A lysine on one of its helices marks the antibody-facing surface of SUPPRESSOR-OF-WHITE-APRICOT/SURP RNA-binding domain containing protein 1 (SWAP1) from Arabidopsis thaliana. Around it lie a short loop and further helices bearing aromatic and charged side chains.

The target sequence is: LPADVAMELNGVLGNLNGTKESIKSAKIWFMQRSPFAPALAEALRDRVFAMDDSDRQMHIVYLANDILFDSLQRRTNLHEFDNEALAFRPILGSMLGRIYHFPQNKEENQSRLEKILQFWASKEVFDQDTISSLEKEMKSGP

The starting binder, an antibody Fv, is: VH: QVQLQESGPGLVKPSQTLSLTCTVSGYSFTDYYIHWVRQAPGQGLEWMGSINPSGGSTSYNQKFKDRLTISKDTSKNQVVLTMTNMDPVDTATYYCARDLYFGQYYFDYWGHGTLVTVSS VL: DIVMTQTPLSLPVTPGEPASISCRASQSVSSYLAWYQQKPGQAPRLLIYDASNRATGIPPRFSGSGYGTDFTLTINNIESEDAAYYFCQQYDNWPYTFGEGTKVEIK

Folding the sequences together gives this model.
Amino acid sequence: LPADVAMELNGVLGNLNGTKESIKSAKIWFMQRSPFAPALAEALRDRVFAMDDSDRQMHIVYLANDILFDSLQRRTNLHEFDNEALAFRPILGSMLGRIYHFPQNKEENQSRLEKILQFWASKEVFDQDTISSLEKEMKSGP
Amino acid sequence: QVQLQESGPGLVKPSQTLSLTCTVSGYSFTDYYIHWVRQAPGQGLEWMGSINPSGGSTSYNQKFKDRLTISKDTSKNQVVLTMTNMDPVDTATYYCARDLYFGQYYFDYWGHGTLVTVSS
Amino acid sequence: DIVMTQTPLSLPVTPGEPASISCRASQSVSSYLAWYQQKPGQAPRLLIYDASNRATGIPPRFSGSGYGTDFTLTINNIESEDAAYYFCQQYDNWPYTFGEGTKVEIK
């Protein structure tokens, strides 16, 4: 990940404050850097692990959700995941698991994360086998 | 059953402060953003602002930013709109509406609205 | 702000016939557009989201289409209960903005 992109990411995540506008702005920034999507997705997972505030952790999940929906609109083959879905797939299980087992707001966040997985399944962001794997990894913990 | 209910004064004098409450039931309060939208008589709808149910972060239409505050009380399942320096042009029906805390930006449920008349 | 322009503002209709309402955005909103119905004395009701998806419980005679700047709500086989105020909303960019609305009346 180039040093200037990493620096910009720190600024973007520092401005992420739980409003839908801040989340949409961060998504626009991310999508403009699509060639770096795998490294950026990994950095988002790493930031969730470093955070000690589950509200801020959930903001990154909301950002991931917005990115995945934007990329779904651009998907050219329903049987293949788009670039961003491929970038997020390997890190989502552990990212969600970190929040799922985090003690702050645990029951509320567990419910929210289960709803998000169902939402992704219903919109075909990922196929059912992938959703099942993500759910298993999330519930198993890190 | 999902329900959003606006309450507050129906009449406010010019220059006074309006306070409206949106009370919600039938769902988990922290799962949905609450938005305020108003409709002046014979006019279209105007988005005023919103509050995130987690942490209380707010977004305001720039038109109102200097006199609008949106706040929440999670223990009462309430969101409160406060708007200072009311003027007769602010006469409108005020609605609260919800949207899902992620990925959804449209309003699946609305309150019935409360008419606020600003006049001396 | 993104200006949403609805036409017509008033639409007299005959039961059994189709009707169409246009919503035009001043810049692309992609597919981030909703349609609402509001009957006198009632809360607004979501009809269509993401330009073309019917909300739960909405009869199939309501359909939406469009992408970018031009959107259409179509009501096939108008029923007398469809007399109402209809408006679009864009949610692509802040602030969220609404069309002026269309009053549909039985003639």

Every structure and outcome here is computed, and none rests on a binding measurement. Residues are numbered sequentially along each chain. Each variant is compared with the template, meaning the best design so far.

At the start, that lysine, target Lys20, forms a salt bridge with heavy-chain Asp99, lies against heavy-chain Tyr33 and Tyr105, and hydrogen-bonds to the CDR-H3 backbone. Heavy-chain Tyr101 and Phe102 rest on target Tyr62. CDR-H1 and CDR-H2 reach target Arg112, while CDR-L3 meets target Glu21 and Lys24.

The first variant, heavy-chain Asp99Gln with light-chain Ser31Gln, is strongly disfavored by the calculation. Gln99 still touches target Lys20, but a neutral amide cannot keep the salt bridge. CDR-H1 also loses bonds to target Arg112. The lost charge pairing probably outweighs the closer contact of light-chain Gln31 with target Gln73.

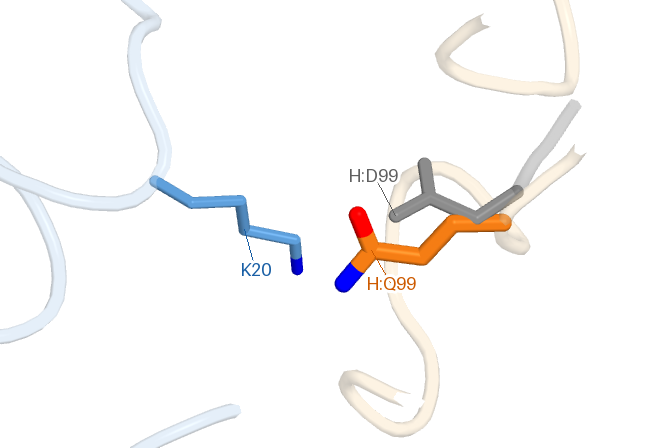
Heavy-chain Asp99Gln beside target Lys20, with the old side chain gray, the new one orange and the target blue. Only one of the repeated predictions is pictured each time, with dashes for its possible hydrogen bonds; some don't hold up in repeat predictions, and the text doesn't count them.

Heavy-chain Tyr101Phe with Gln104Glu is expected to help, and this variant becomes the template. Without its hydroxyl, ring 101 keeps target Tyr62 and Arg112 and also reaches Lys115 and Ile116. Isoleucine and the hydrocarbon stems of the basic residues plausibly suit a nonpolar ring. Glu104 retains the backbone hydrogen bond to target Lys20, though its charge may also contribute.

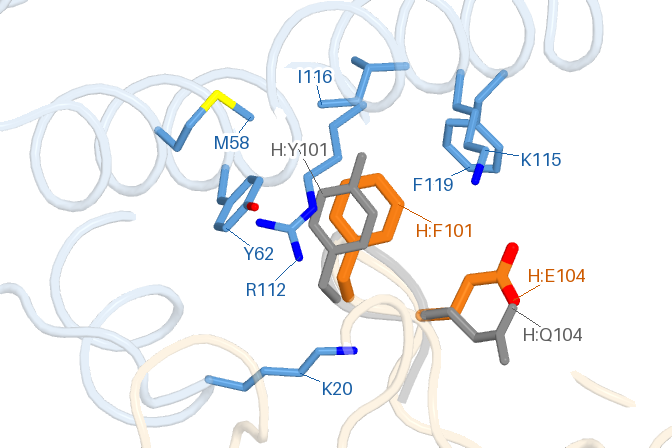
Heavy-chain Tyr101Phe and Gln104Glu among target Lys20, Tyr62, Arg112, Lys115 and Ile116.

The calculation disfavors heavy-chain Phe101Tyr with Gly103Ser. The restored tyrosine hydrogen-bonds to the backbone of target Arg112 but leaves Lys115 and Ile116. Ser103 gains contact with target Phe119, which apparently does not make up the difference.

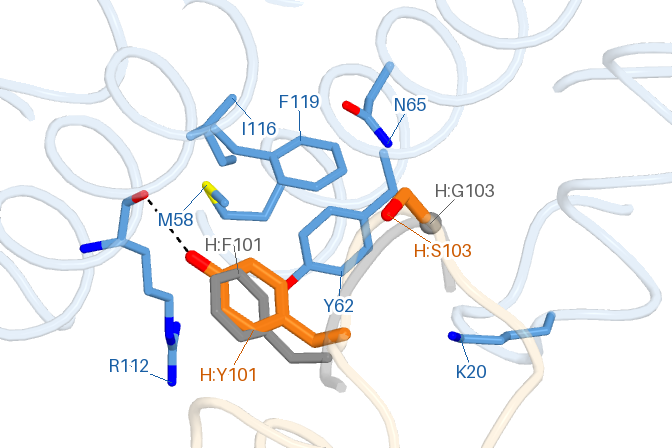
Heavy-chain Phe101Tyr and Gly103Ser with target Tyr62, Arg112, Ile116 and Phe119.

Paired instead with light-chain Ser31Asn, heavy-chain Phe101Tyr is again expected to hurt. Asn31 only grazes target Gln73, as the serine does, so suspicion falls on the tyrosine. It keeps target Ile116 this time and bonds to the Arg112 backbone, but still loses Lys115.

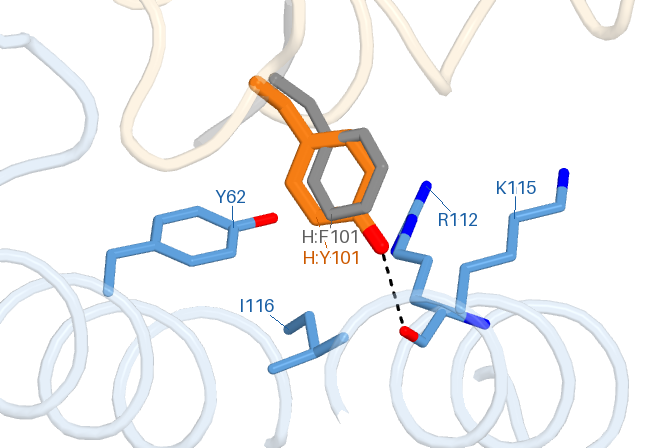
Heavy-chain Phe101Tyr with target Tyr62, Arg112, Lys115 and Ile116.

Combining heavy-chain Ser54Asp, Gly55Ser and Phe101Tyr is expected to hurt greatly. The complex cannot be modelled with confidence, so contacts offer no explanation. In the template, Ser54 hydrogen-bonds to target Arg112 and Gly55 has no lasting contact. Replacing a glycine might strain CDR-H2, but that is conjecture.

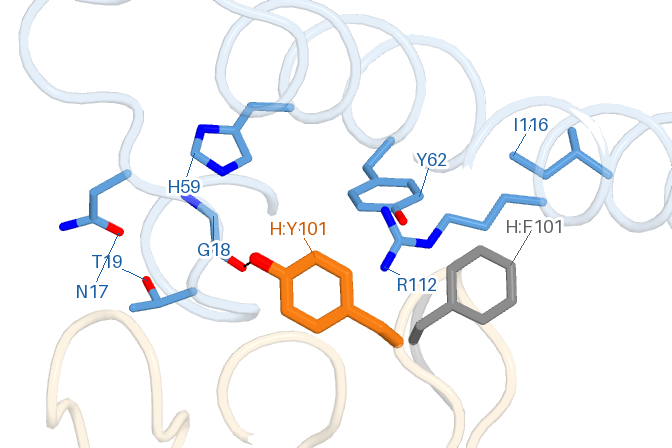
Heavy-chain Phe101Tyr, drawn with target residues including Tyr62, Arg112 and Ile116.

Heavy-chain Asp99Glu with Phe101Tyr is strongly disfavored. Glu99 preserves the salt bridge to target Lys20, while Tyr101 gives up target Lys115 and Ile116. These contacts do not account for so large a penalty, although the longer acid may fit less comfortably beside the lysine.

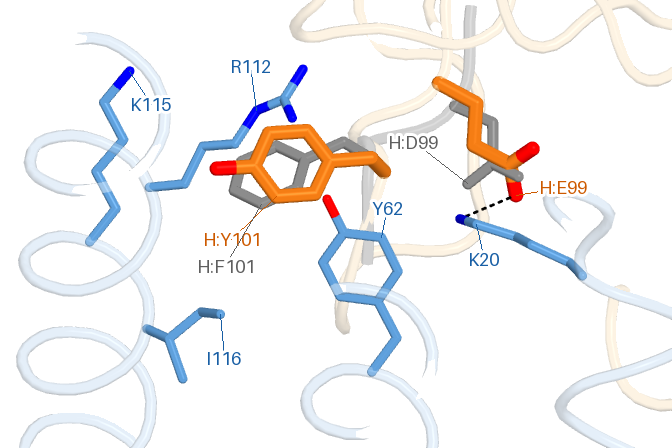
Heavy-chain Asp99Glu and Phe101Tyr with target Lys20, Tyr62, Arg112, Lys115 and Ile116.

Heavy-chain Ser57Gln with light-chain Trp94Phe is favored, and both substitutions enter the template. The longer Gln57 extends its contact along the target loop from Gly18 to Asn17. The smaller Phe94 covers target Lys20, Glu21 and Lys24 as tryptophan does. Nearby, heavy-chain Tyr105 settles against target Lys24 and Asp66, and the heavy-chain Gly103 backbone bonds to Lys20. Better seating of CDR-H3 may offset the hydrogen bonds lost at target Arg112, but neither substitution can be credited alone.

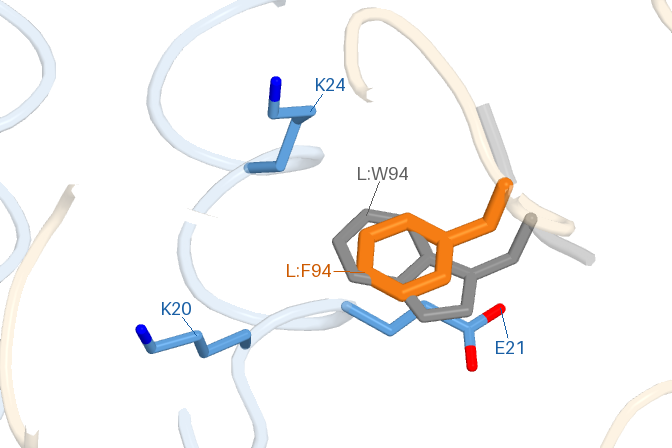
Light-chain Trp94Phe beside target Lys20, Glu21 and Lys24.

A variant carrying heavy-chain Gln57Asp and Phe101Tyr with light-chain Phe94Trp is expected to hurt. Asp57 adds a hydrogen bond to the backbone of target Gly18, but Tyr101 now rests only on target Tyr62. Although Trp94 keeps the same partners, the recent gains at heavy-chain Gly103 and Tyr105 vanish. New polar contacts seem a poor exchange for this close fit.

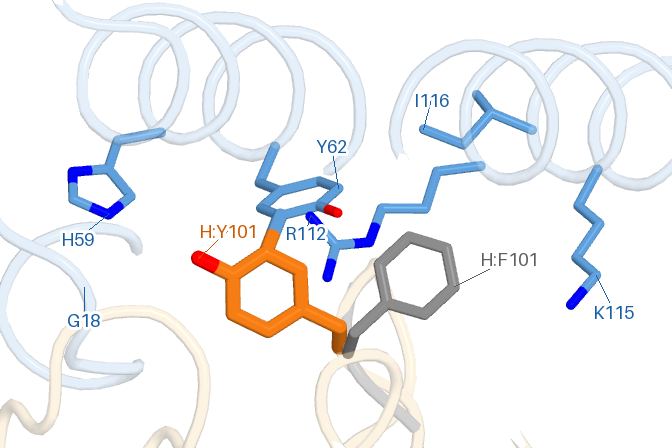
Heavy-chain Phe101Tyr with target Tyr62, Arg112, Lys115 and Ile116 among the residues drawn.

Heavy-chain Asn52Gln and Ser54Arg with light-chain Asp92Glu leave the prediction essentially unchanged, so the template stays. Where Ser54 hardly reaches the target, Arg54 forms salt bridges with its Asp55 and Glu108 and a hydrogen bond with Asn109, while approaching the like-charged Arg112. Gln52, however, loses the hydrogen bond to the target Gly18 backbone, and gain and loss may cancel. Either acid at light-chain 92 merely brushes target Lys24.

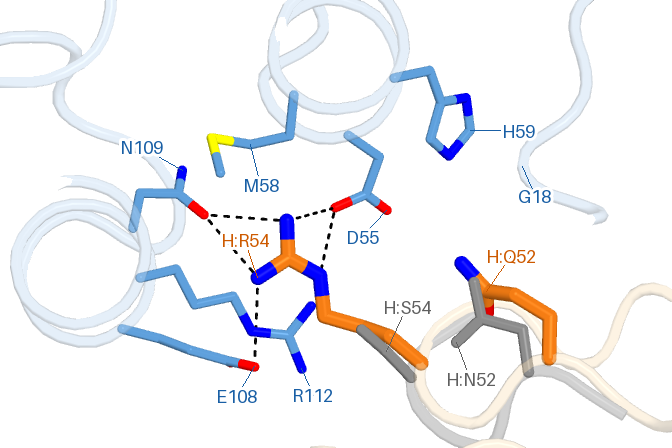
Heavy-chain Asn52Gln and Ser54Arg with target Gly18, Asp55, Glu108, Asn109 and Arg112.

Heavy-chain Ser28Asp with Ser54Arg is slightly favored and becomes the template. Asp28, like the serine it replaces, makes no persistent contact, so the likelier contributor is Arg54, which lies along target Glu108 and forms a salt bridge with it. Repulsion from target Arg112 may limit the benefit.

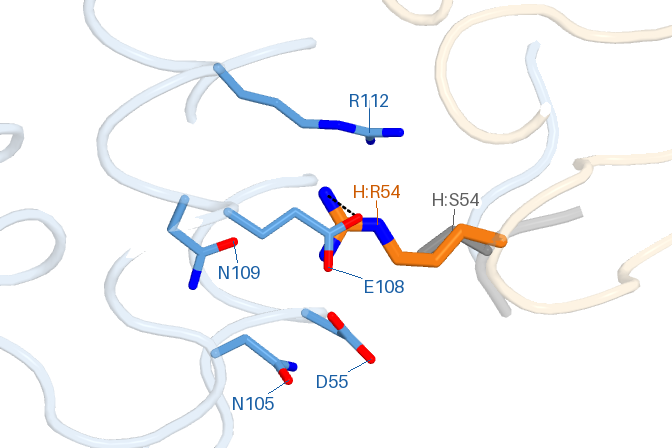
Heavy-chain Ser54Arg near target Asp55, Glu108 and Arg112.

The calculation is about indifferent to heavy-chain Glu104Gln with light-chain Ser30Asp and Asp92Glu, and the template is kept. Previously out of contact, light-chain position 30 now pairs with target Arg74 but also sits near the like-charged Asp70. Gln104 keeps its backbone bond to target Lys20 and loses Phe119, while Glu92 remains marginal. Attraction and repulsion may roughly balance on this mixed surface.

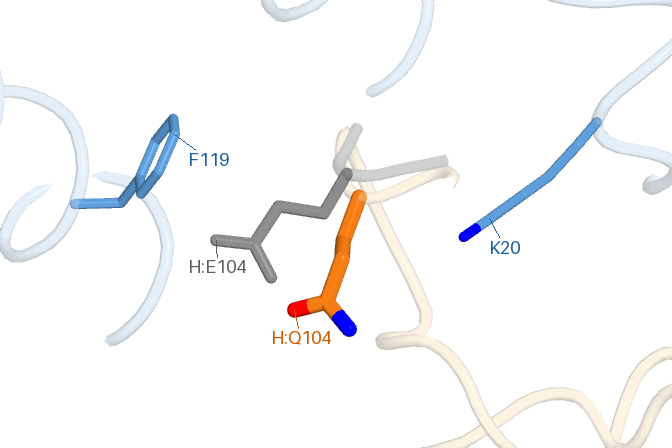
Heavy-chain Glu104Gln with target Lys20 and Phe119.

Heavy-chain Gln57Ser, Asp99Tyr and Tyr105Trp, together with light-chain Ser31Asn, are strongly disfavored. No reliable arrangement of the complex emerges, so only the old contacts can be read. Gln57 touches target Gly18, Ser31 bonds to target Gln73, Asp99 pairs with target Lys20, and Tyr105 bonds to target Asp66. Removing the acid while crowding Lys20 with larger rings is a plausible cause.

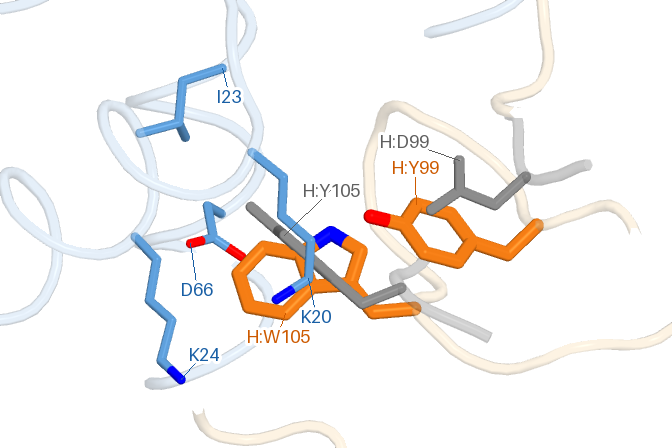
Heavy-chain Asp99Tyr and Tyr105Trp with target Lys20, Ile23, Lys24 and Asp66.

Heavy-chain Thr30Asp, Arg54Trp and Phe102Trp are together expected to hurt severely. Asp30 exchanges a backbone hydrogen bond to target Arg112 for a salt bridge, but approaches the acidic Glu108. Trp54 abandons the salt bridge to Glu108 and lies on target Asp55, Met58, Tyr62 and Arg112. Trp102 reaches target Lys115 and trades packing against Asn65 for a backbone hydrogen bond. Heavy-chain Asp31 and Phe101 lose interactions with target Arg112, suggesting that the added bulk or charge unsettles its neighbors.

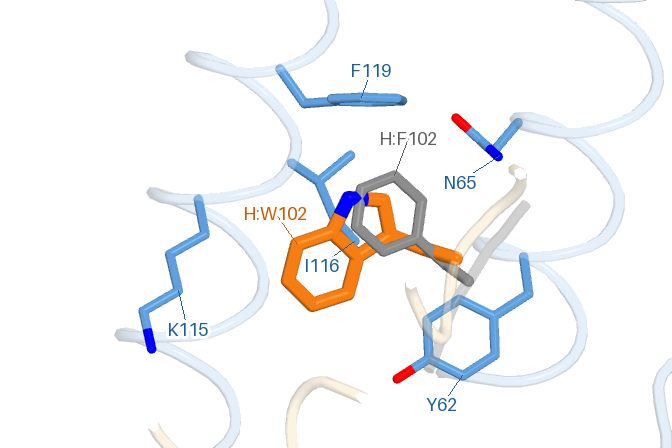
Heavy-chain Phe102Trp among target Tyr62, Asn65, Lys115, Ile116 and Phe119.

Heavy-chain Gly103Ser and Glu104Gln with light-chain Asn53Asp and Asp92Glu are expected to help slightly, and all are carried forward. Ser103 keeps the backbone bond to target Lys20 and takes over the Phe119 contact as Gln104 disengages. Light-chain position 53, formerly without a partner, forms a salt bridge with target Lys123. Light-chain Tyr32 gains contact with target Asp70, although Glu92 brings a like charge near it. The other three substitutions have appeared in variants that bring no gain, which hints at Asp53 without isolating it.

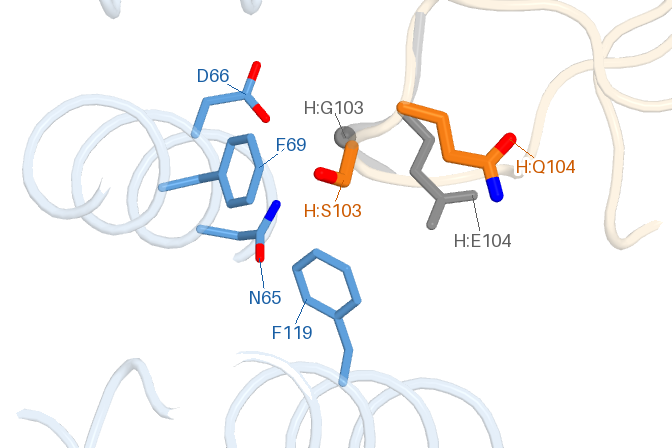
Heavy-chain Gly103Ser and Glu104Gln with target Asn65, Asp66, Phe69 and Phe119.

This variant is the best overall, strongly favored over the start and modelled with a confident interface. It carries heavy-chain Ser28Asp, Ser54Arg, Ser57Gln, Tyr101Phe and Gly103Ser, and light-chain Asn53Asp, Asp92Glu and Trp94Phe. Heavy-chain position 104 is back to its original glutamine.

Its sequence is: VH: QVQLQESGPGLVKPSQTLSLTCTVSGYDFTDYYIHWVRQAPGQGLEWMGSINPRGGQTSYNQKFKDRLTISKDTSKNQVVLTMTNMDPVDTATYYCARDLFFSQYYFDYWGHGTLVTVSS VL: DIVMTQTPLSLPVTPGEPASISCRASQSVSSYLAWYQQKPGQAPRLLIYDASDRATGIPPRFSGSGYGTDFTLTINNIESEDAAYYFCQQYENFPYTFGEGTKVEIK

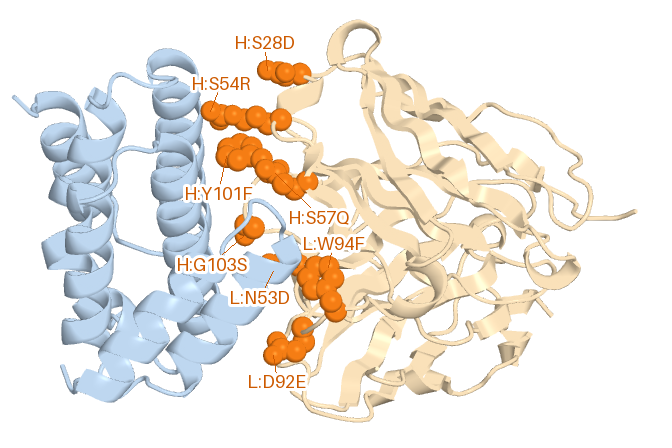
The whole final complex, with the target pale blue, the binder pale orange and side chains that differ from the start as orange spheres.

The predictions favor a binder that surrounds target Lys20 with a short acid at heavy-chain 99, tyrosines at heavy-chain 33 and 105, and the CDR-H3 backbone. They favor phenylalanines at heavy-chain 101 and 102 for the patch around target Tyr62, Ile116 and Phe119. Along the target's Asn17 and Gly18, the preferred designs have asparagine at heavy-chain 52 and glutamine at 57, and they cover target Glu21 and Lys24 with phenylalanine at light-chain 94. Smaller predicted gains accompany complementary charges at the rim: arginine at heavy-chain 54 for target Glu108, and aspartate at light-chain 53 for target Lys123.

Since substitutions always come in groups, these individual preferences are inferences. Still, the calculation disfavors every variant that replaces heavy-chain Asp99 or restores heavy-chain Tyr101, as well as those with tryptophan at heavy-chain 102 or 105 and the one with heavy-chain Asp54 and Ser55. An extra hydrogen bond or salt bridge is not expected to repay a disturbed fit around the central lysine and the neighboring nonpolar patch.